# Shaping a nanobody against a THAP-type domain

The target is a THAP-type domain-containing protein from the aphid tribe Macrosiphini, and the sequence used may represent just one domain. The binding site consists mostly of loops, which present aromatic, polar and charged side chains along with exposed backbone.

Target sequence: MVNFCSGFDCTSSSDVRKDLSFHKFPLKEKERLQQWVHAVRRKDFKPTSSSTLCSLHFKETDFYSAVVSGKKMLKKSAVPTVFNLPIHLTTKIKERRIL

Starting nanobody: EVQLVESGGGLVQAGGSLGLSCSASGLDFDDNPYGWYRQAPGKQREFVARISYLGRALYADTVKGRFTISRDNAKNTVYLQMNSLKPEDTAVYYCSSVDYNNRQYWGQGTLVTVSS

Predicted structure:
């Protein structure tokens, strides 16, 4: 199964970037889910059990320091904070959503 | 309904060049990346290139420096310029996109044949 990153303008997928990890949205944790959805900044974004976000969108400190089976493990409290969105894109997204 | 339609395939000599295009319809693709995969006879489909809405490109190692992906968002069209073609580039080339829920969409494919 190929996982694609849900991050806005992200091109990562598990078949191409084998160095990245892909993390499912916390669908059962309402407050964390809202934080993840807000951070992604996609119009009308409604993640499902198939939606993932790649490790590029998390700080190094969001992962446990110990590596299990060669993969970094994401902390339960982690919220994605690493996005490279230019300021003009933020304005363009707002304009696309207005009448 | 999402539709992807490839064009530009054909027969070309080794060392030559060929441009592919993919016309996309369906407004749900505004924020999604578009890309190209290829499948040679008897082989699994493999990644070729992907481009984001803002123009960030990703290439398979086997095509870096020879292929260029580009995108015209006003026309909702994606292009793959293929230079320095080799016989091993012979394949059916598929335009593809993916939505934020991991659903991939595929075109019907366009055949590229590179003769020695």
């Amino acid at each position: 199964m190929v996982n694609f990153c849900s991050g806005f303008d992200c091109t990562s997928s598990s078949d191409v970037r084998k160095d990245l990890s892909f993390h499912k949205f916390p669908l059962k944790e309402k407050e964390r889910l809202q934080q993840w959805v807000h951070a992604v900044r996609r119009k009308d974004f409604k993640p499902t059990s198939s939606s993932t976000l790649c490790s590029l969108h998390f700080k190094e400190t969001d992962f446990y320091s110990a590596v299990v089976s060669g993969k970094k493990m994401l902390k339960k409290s982690a919220v994605p904070t690493v996005f490279n969105l230019p300021i003009h894109l933020t304005t363009k997204i707002k304009e696309r959503r207005i009448l | 309904e999402v539709q992807l339609v490839e064009s530009g395939g054909g027969l070309v000599q080794a060392g030559g060049s060929l441009g592919l295009s993919c016309s996309a319809s369906g407004l749900d693709f505004d924020d999604n990346p578009y890309g190209w995969y290829r499948q040679a006879p008897g082989k699994q489909r493999e990644f070729v290139a992907r481009i984001s809405y803002l123009g960030r490109a990703l290439y398979a190692d086997t095509v870096k420096g020879r292929f260029t992906i580009s995108r015209d968002n006003a026309k909702n069209t994606v292009y793959l310029q293929m230079n320095s073609l080799k016989p091993e580039d012979t394949a059916v080339y598929y335009c593809s996109s993916v939505d934020y829920n991991n659903r991939q969409y595929w075109g019907q494919g366009t055949l590229v044949t590179v003769s020695s």

Residues are numbered sequentially along each chain, without an antibody numbering scheme. All structures and the consequences of every swap come from computational prediction, not from measurement. Each candidate is made from, and compared with, the best design so far, called the incumbent.

## 1. Positions 50 and 100

The first candidate changes the binder's Arg50 to Leu and Tyr100 to Leu. Arg50, in CDR2, lies against the target's Phe4 and Thr11 and hydrogen-bonds to Ser13 and the Thr11 backbone. Tyr100, in CDR3, rests on the target's Arg42, Phe45 and Lys46, with hydrogen bonds to Ser6 and Asp44.

Predicted affinity falls sharply, and no reliable complex emerges. Leucine has no side-chain hydrogen bonds to offer, but either swap could be responsible.

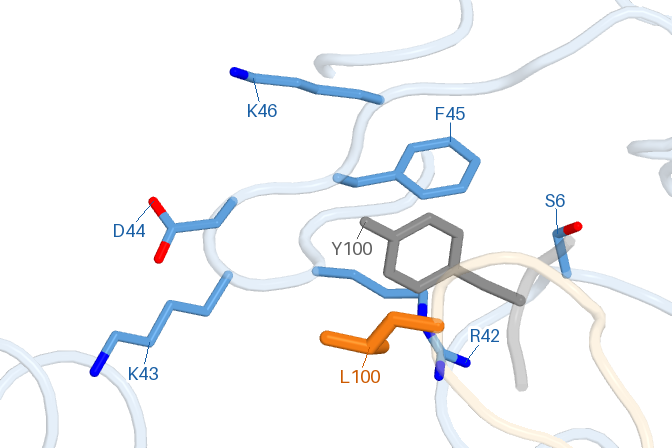
Tyr100 to Leu, overlaid on the earlier pose near the target's Arg42, Phe45 and Lys46, with the old side chain gray, the new one orange and target residues blue. These views use one predicted model apiece and draw its polar contacts as dashes; the discussion ignores those that don't recur across predictions.

## 2. Positions 50, 98 and 101

Here the binder changes Arg50 to Phe, Val98 to Ala and Asn101 to Ser. Like Arg50, Val98 in CDR3 touches the target's Phe4, while Asn101, also in CDR3, leans on Thr48 and hydrogen-bonds to Ser51.

The calculation strongly disfavors the combination and leaves its placement uncertain. Loss of Arg50 is shared with the previous candidate and becomes a suspect, although the smaller CDR3 side chains may also matter.

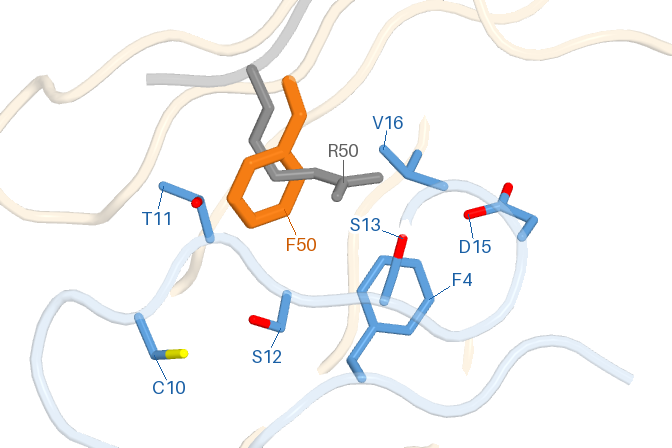
Arg50 to Phe beside the target's Phe4, Thr11 and Ser13.

## 3. Position 54

A single CDR2 swap takes Leu54 to Phe. The leucine contacts the target's Asp9 and helical Leu89, and its backbone hydrogen-bonds to Asp9.

Predicted affinity is essentially unchanged, so the starting design remains the incumbent. Phenylalanine keeps these contacts and adds the target's Phe8, while the binder's Tyr100 loses touch with Lys46. The ring apparently fits without offering a net benefit.

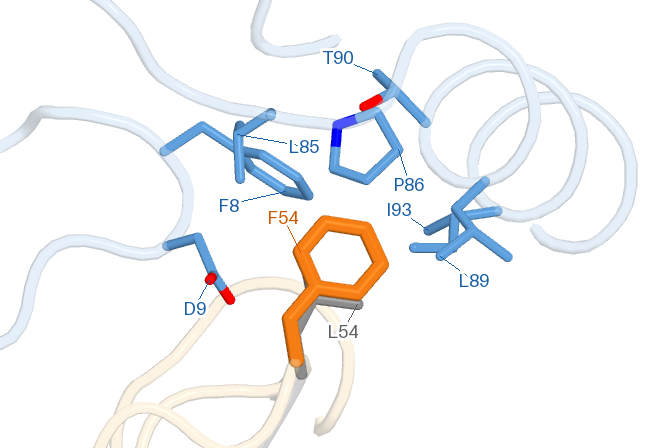
Leu54 to Phe near the target's Phe8, Asp9 and Leu89.

## 4. Positions 54 and 100

This candidate changes Leu54 to Arg and Tyr100 to Glu, replacing the binder's contacts with the target's Asp9 and Leu89 and with the Arg42 to Lys46 loop by charged residues.

The calculation is indifferent. Arg54 keeps the backbone bond to Asp9 and meets the target's Phe8 and Ile87, whereas Glu100 retains only Phe45. The binder's Arg56 also loses its salt bridge to Asp9. Tolerance of these losses suggests that Tyr100 is replaceable, pointing back to Arg50 in the first candidate.

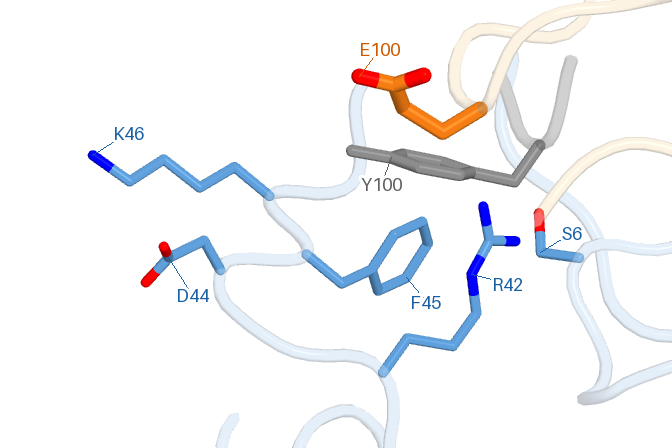
Tyr100 to Glu near the target's Arg42, Phe45 and Lys46.

## 5. Positions 53, 54 and 58

The CDR2 swaps are Tyr53 to Asn, Leu54 to Gln and Leu58 to Phe. The first two residues bond through their backbones to the target's Asp9, and Leu58 covers its Val16.

Predicted affinity holds level. Asn53 only grazes Asp9, Gln54 lies against Phe8 and Asp9, and Phe58 still covers Val16. New hydrogen bonds, from the binder's Asp31 to the target's Arg42 and from Asn102 to the target's Val2, may offset those lost to Asp9.

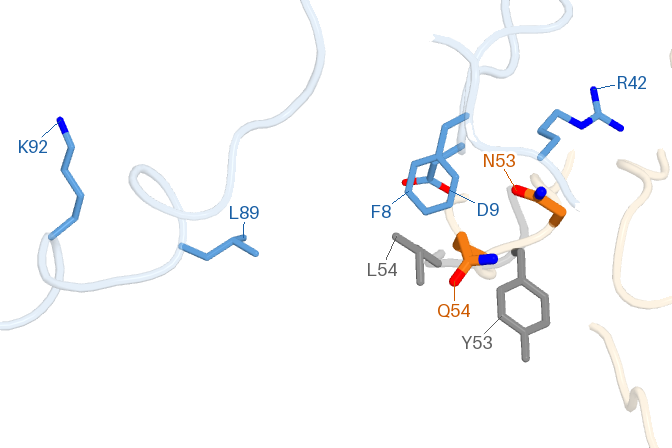
Leu54 to Gln and Tyr53 to Asn near the target's Phe8 and Asp9.

## 6. Positions 50 and 102

The binder next changes Arg50 to Gly and Asn102 to Gln. Arg50 spans the target's Phe4, Thr11 and Ser13. Asn102, in CDR3, sits against the target's Asn3 and Phe4 and bonds to the backbones of Phe4 and Ser50.

This candidate is heavily disfavored by the calculation and has no dependable binding geometry. Removing the arginine side chain is a likely cause, though the longer glutamine might also misplace its amide.

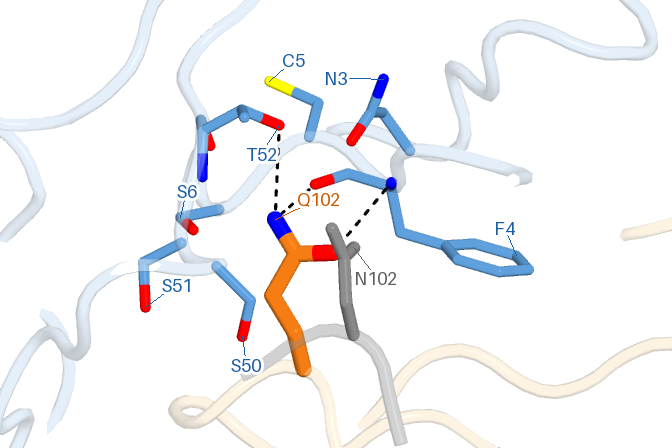
Asn102 to Gln near the target's Asn3, Phe4 and Ser50.

## 7. Positions 31, 58 and 100

The swaps are Asp31 to Phe in CDR1, Leu58 to Asn and Tyr100 to Asn. The original residues touch the target's Phe8, Val16 and the loop around Phe45, respectively.

There is no appreciable shift in predicted affinity. Phe31 stays on Phe8, Asn58 trades Val16 for a hydrogen bond to the target's Thr11, and Asn100 keeps Phe45 while bonding to the target's Arg42 and Ser51. Polar contacts seem able to compensate for lost packing here.

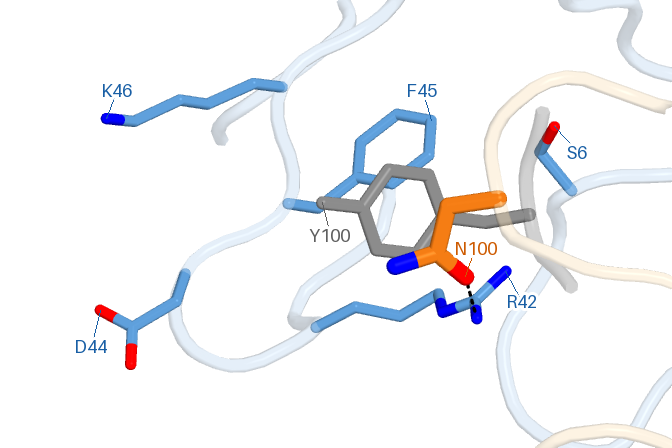
Tyr100 to Asn near the target's Arg42 and Phe45.

## 8. Position 50

Arg50 to Ser is tested alone, shortening the binder side chain that reaches the target's Phe4, Thr11 and Ser13.

Predicted affinity drops steeply, and the nanobody cannot be placed with confidence. This swap isolates the importance of Arg50. Serine can form hydrogen bonds, but presumably lacks the reach and broad guanidinium group needed to join polar partners while lying against an aromatic ring.

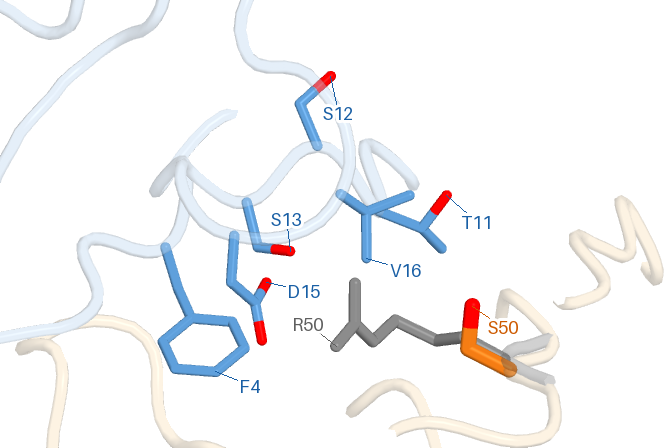
Arg50 to Ser beside the target's Phe4, Thr11 and Ser13.

## 9. Position 57

This candidate changes Ala57 to Thr, at a CDR2 position with no persistent target contact.

The swap is neutral in the calculation and is not retained. Threonine likewise makes no lasting contact, which probably explains the indifference, although the binder's Tyr100 loses its packing against the target's Arg42.

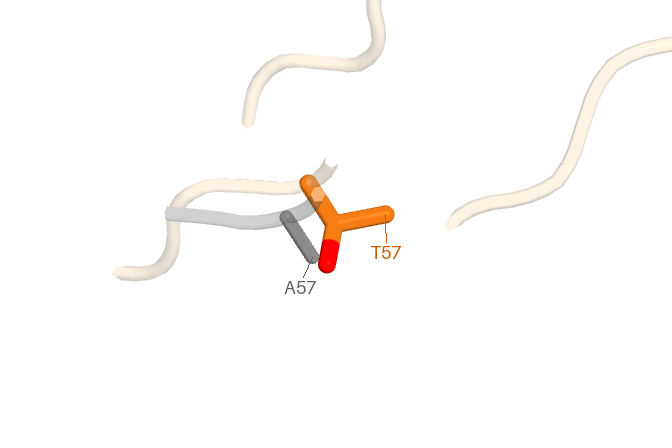
Ala57 to Thr, with no target residue near enough to draw.

## 10. Positions 31, 98 and 101

The binder changes Asp31 to Ser, Val98 to Ile and Asn101 to Gly. These residues contact the target's Phe8, its Phe4, and its Thr48 and Ser51, respectively.

The calculation disfavors the set. Ile98 preserves the Phe4 contact, but Ser31 leaves Phe8 and Gly101 merely brushes its neighbors. Hydrogen bonds to the target's Asp9, Asn84 and Ser6 also disappear. The smaller residues plausibly loosen the interface, though no individual swap can be blamed.

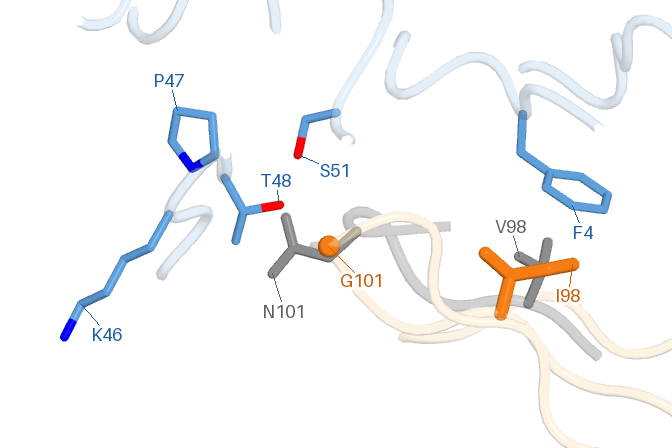
Asn101 to Gly and Val98 to Ile near the target's Phe4, Thr48 and Ser51.

## 11. Position 54

Leu54 to Asn puts a small amide where the binder touches the target's Asp9 and Leu89.

Predicted affinity stays about the same. Asn54 keeps the backbone bond to Asp9 and adds a side-chain bond, but leaves Leu89, and the binder's Arg56 loses its links to Asp9 and Asn84. The variety accepted at position 54 suggests that no particular side chain is required.

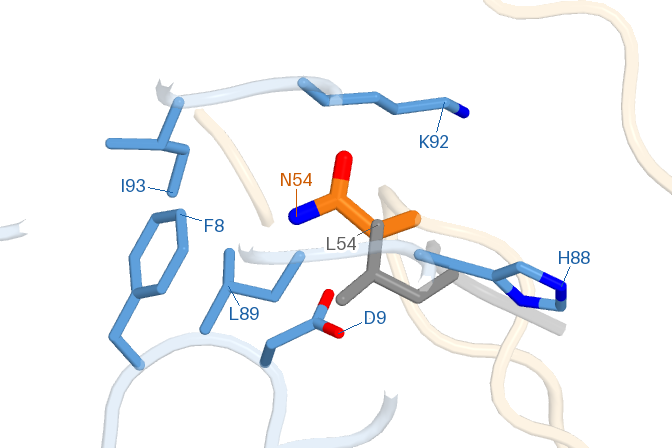
Leu54 to Asn near the target's Phe8, Asp9 and Leu89.

## 12. Positions 52 and 54

This candidate pairs Ser52 to Leu with Leu54 to Ile. Ser52, in CDR2, touches and hydrogen-bonds to the target's Asp9, which Leu54 also engages.

Predicted affinity falls. Leu52 spreads over the target's Asp9, Cys10 and Thr11, and Ile54 meets Phe8 and Asp9, but the bonds from binder positions 52, 53 and 54 to Asp9 vanish. Given the tolerance at position 54, bulk at 52 is the likelier problem, perhaps by displacing the loop from the carboxylate.

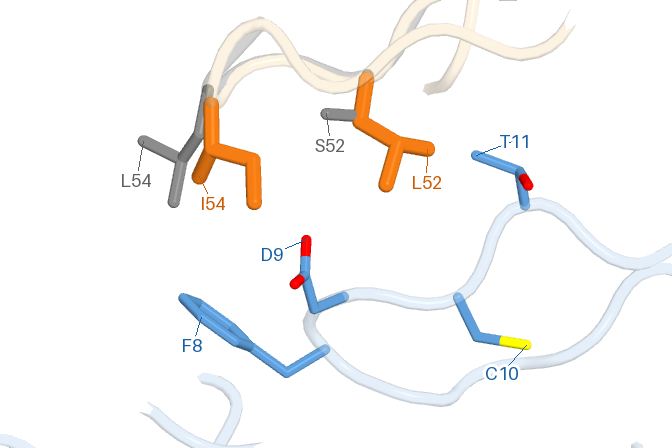
Leu54 to Ile and Ser52 to Leu near the target's Phe8 to Thr11, with the old binder overlaid on the new pose.

## 13. Positions 52 and 102

The swaps are Ser52 to Arg and Asn102 to His. The serine bonds to the target's Asp9, and the asparagine to the backbones of its Phe4 and Ser50.

The pair is disfavored by the calculation. Arg52 bonds to the target's Gly7 and Cys10 backbones but approaches the like-charged Arg42, and the binder's Tyr53 again loses its Asp9 bond. His102 touches the target without the former hydrogen bonds. Crowding, repulsion and those missing bonds could all contribute.

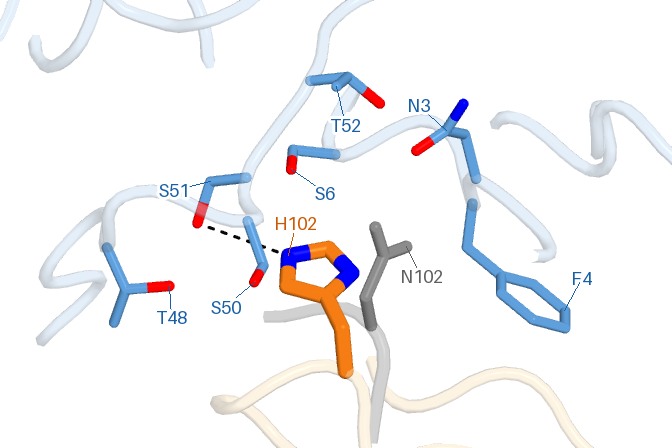
Asn102 to His near the target's Phe4, Ser50 and Ser51.

## 14. Positions 50, 56 and 102

The binder changes Arg50 to Tyr, Arg56 to Asn and Asn102 to Thr. Arg50 and Asn102 both engage the target's Phe4, while Arg56, in CDR2, forms a salt bridge with Asp9 and bonds to the Asn84 backbone.

A large fall in predicted affinity follows, with no credible docking arrangement. Losing Arg50 may be sufficient explanation, so little can be learned about the other swaps.

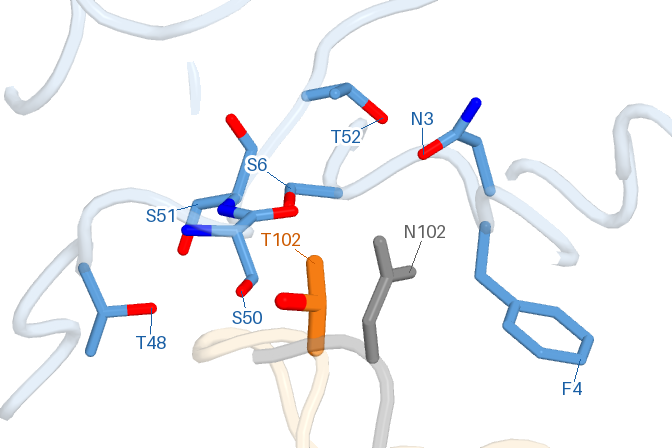
Asn102 to Thr near the target's Asn3, Phe4 and Ser50.

## 15. Position 101

Asn101 to Thr alters the CDR3 residue that leans on the target's Thr48 and bonds to its Ser51.

Predicted affinity rises, and this candidate becomes the incumbent. Thr101 keeps Thr48 but gives up Ser51. The binder's Asn102 gains a bond to the target's Val2 backbone while losing its Ser50 bond and Phe4 packing. These exchanges do not clearly explain the gain, though branched threonine may favor a useful loop shape.

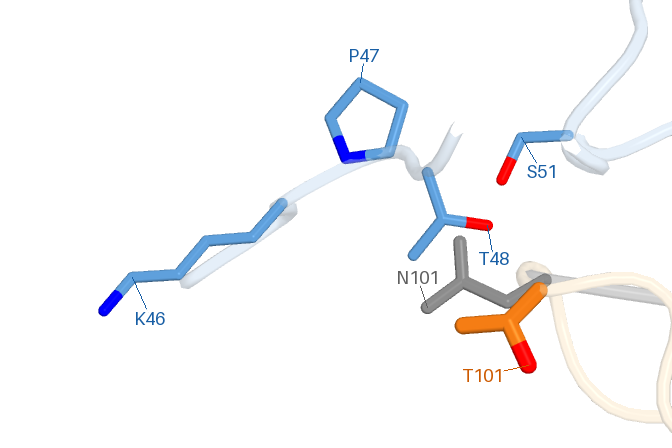
Asn101 to Thr near the target's Thr48 and Ser51.

## 16. Positions 50, 98 and 104

With Thr101 in place, the binder changes Arg50 to Lys, Val98 to Met and, in CDR3, Gln104 to Ile. All the original residues touch the target's Phe4.

The calculation disfavors this candidate by a wide margin and yields no trustworthy complex. Lysine preserves the charge, hinting that arginine's flat shape and hydrogen-bonding pattern matter too, but the accompanying swaps prevent a firm conclusion.

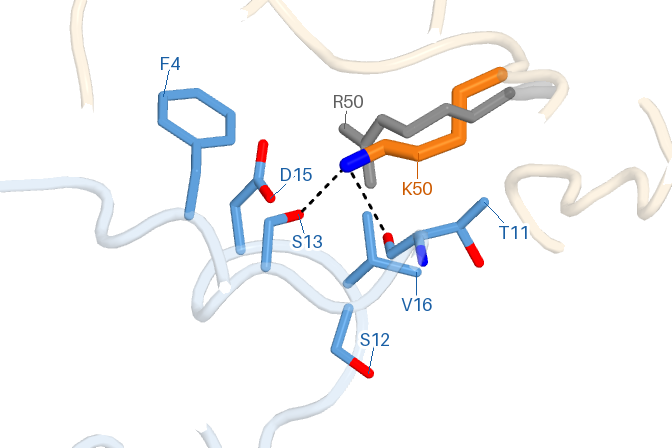
Arg50 to Lys beside the target's Phe4, Thr11 and Ser13.

## 17. Positions 52, 101 and 104

This candidate combines Ser52 to Gly, Thr101 to Arg and Gln104 to Pro. The outgoing residues contact the target's Asp9, Thr48 and Phe4, respectively.

The calculation favors the combination, and all three swaps pass into the new incumbent. Gly52 makes only light contact, Arg101 stays on Thr48, and Pro104 has no stable target contact. Meanwhile, the backbones of the binder's Gly55 and Arg56 gain bonds to Asp9, and Tyr53 meets the target's Phe8. Glycine may let CDR2 close around the carboxylate, consistent with the results for larger residues there, but its contribution is not isolated.

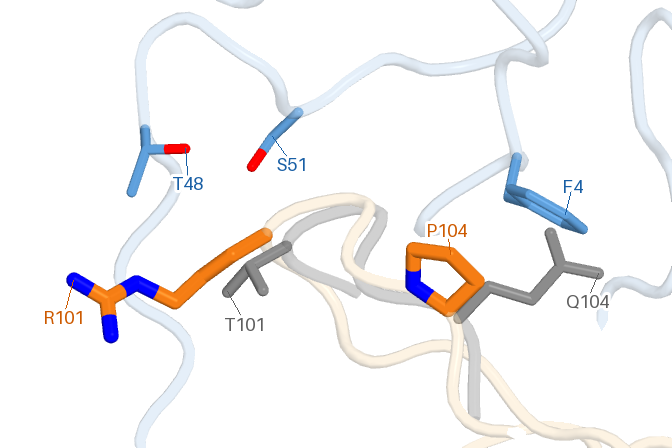
Thr101 to Arg and Gln104 to Pro near the target's Phe4, Thr48 and Ser51.

## 18. Position 31

Asp31 to Ser is now tested alone. In the incumbent, this CDR1 aspartate touches the target's Phe8 and Arg42, bonds to the Lys43 backbone and forms a salt bridge with Arg96.

Predicted affinity declines, and Asp31 stays. Serine only skims Arg42. Both size and charge may matter, since phenylalanine, tolerated earlier alongside other swaps, lacked the charge but still reached Phe8.

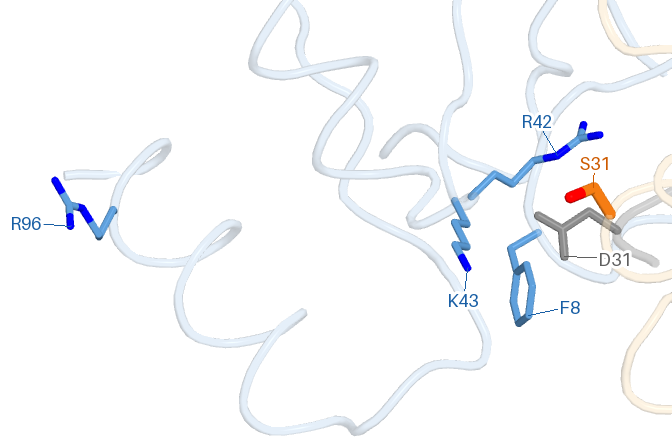
Asp31 to Ser near the target's Phe8, Arg42, Lys43 and Arg96.

## 19. Positions 34 and 57

The binder changes Tyr34 to Arg in CDR1 and Ala57 to Thr in CDR2. Tyr34 has no consistent target contact, and Ala57 just grazes the target's Thr11.

The pair is favored by the calculation, and both swaps are kept. Arg34 remains out of steady contact and Thr57 still only grazes Thr11, so direct contacts do not explain the gain. Ala57 to Thr was neutral alone, but in a different background, so Arg34 cannot take sole credit.

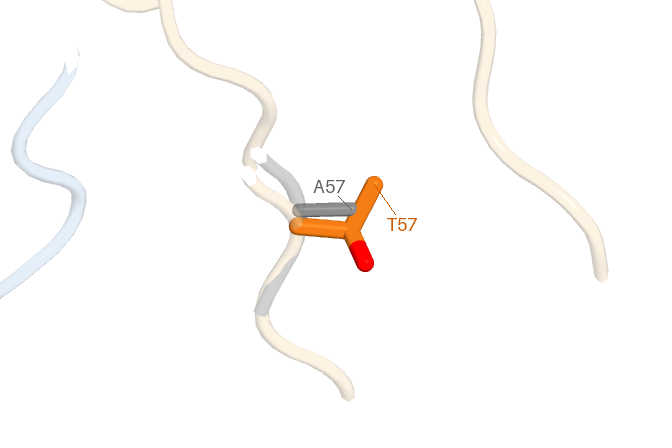
Ala57 to Thr, with no target residue within drawing range.

## The resulting design and what the target favors

The overall best design carries Arg34, Gly52, Thr57, Arg101 and Pro104. Its predicted affinity is far above that of the starting nanobody, although the modelled interface is only moderately confident.

Final nanobody: EVQLVESGGGLVQAGGSLGLSCSASGLDFDDNPRGWYRQAPGKQREFVARIGYLGRTLYADTVKGRFTISRDNAKNTVYLQMNSLKPEDTAVYYCSSVDYRNRPYWGQGTLVTVSS

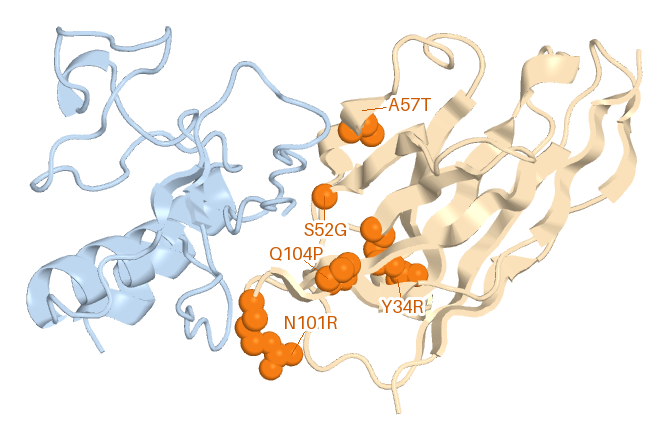
The final complex, with the target pale blue, the binder pale orange and side chains that differ from the start shown as orange spheres.

Above all, the predictions favor arginine at binder position 50, joining the target's Phe4, Thr11 and Ser13. They also favor a CDR2 backbone that surrounds the target's Asp9 from positions 53 to 56, with a very small residue at 52 and Arg56 supplying a salt bridge. At position 31, aspartate suits the target's Phe8 and nearby positive charge.

In CDR3, the favored designs keep Val98 on the target's Phe4, threonine or arginine at 101 on Thr48, and Asn102 bonded to target backbone, though Val98 and Asn102 are never varied alone. The framework's Tyr37 and Phe47, which meet the target's Asp15 and Val16, remain untested. Binder position 54 accepts varied side chains, as do 58 and 100 in the combinations tried. The predictions argue against replacing Arg50, adding bulk at 52 or shrinking Asp31 to serine.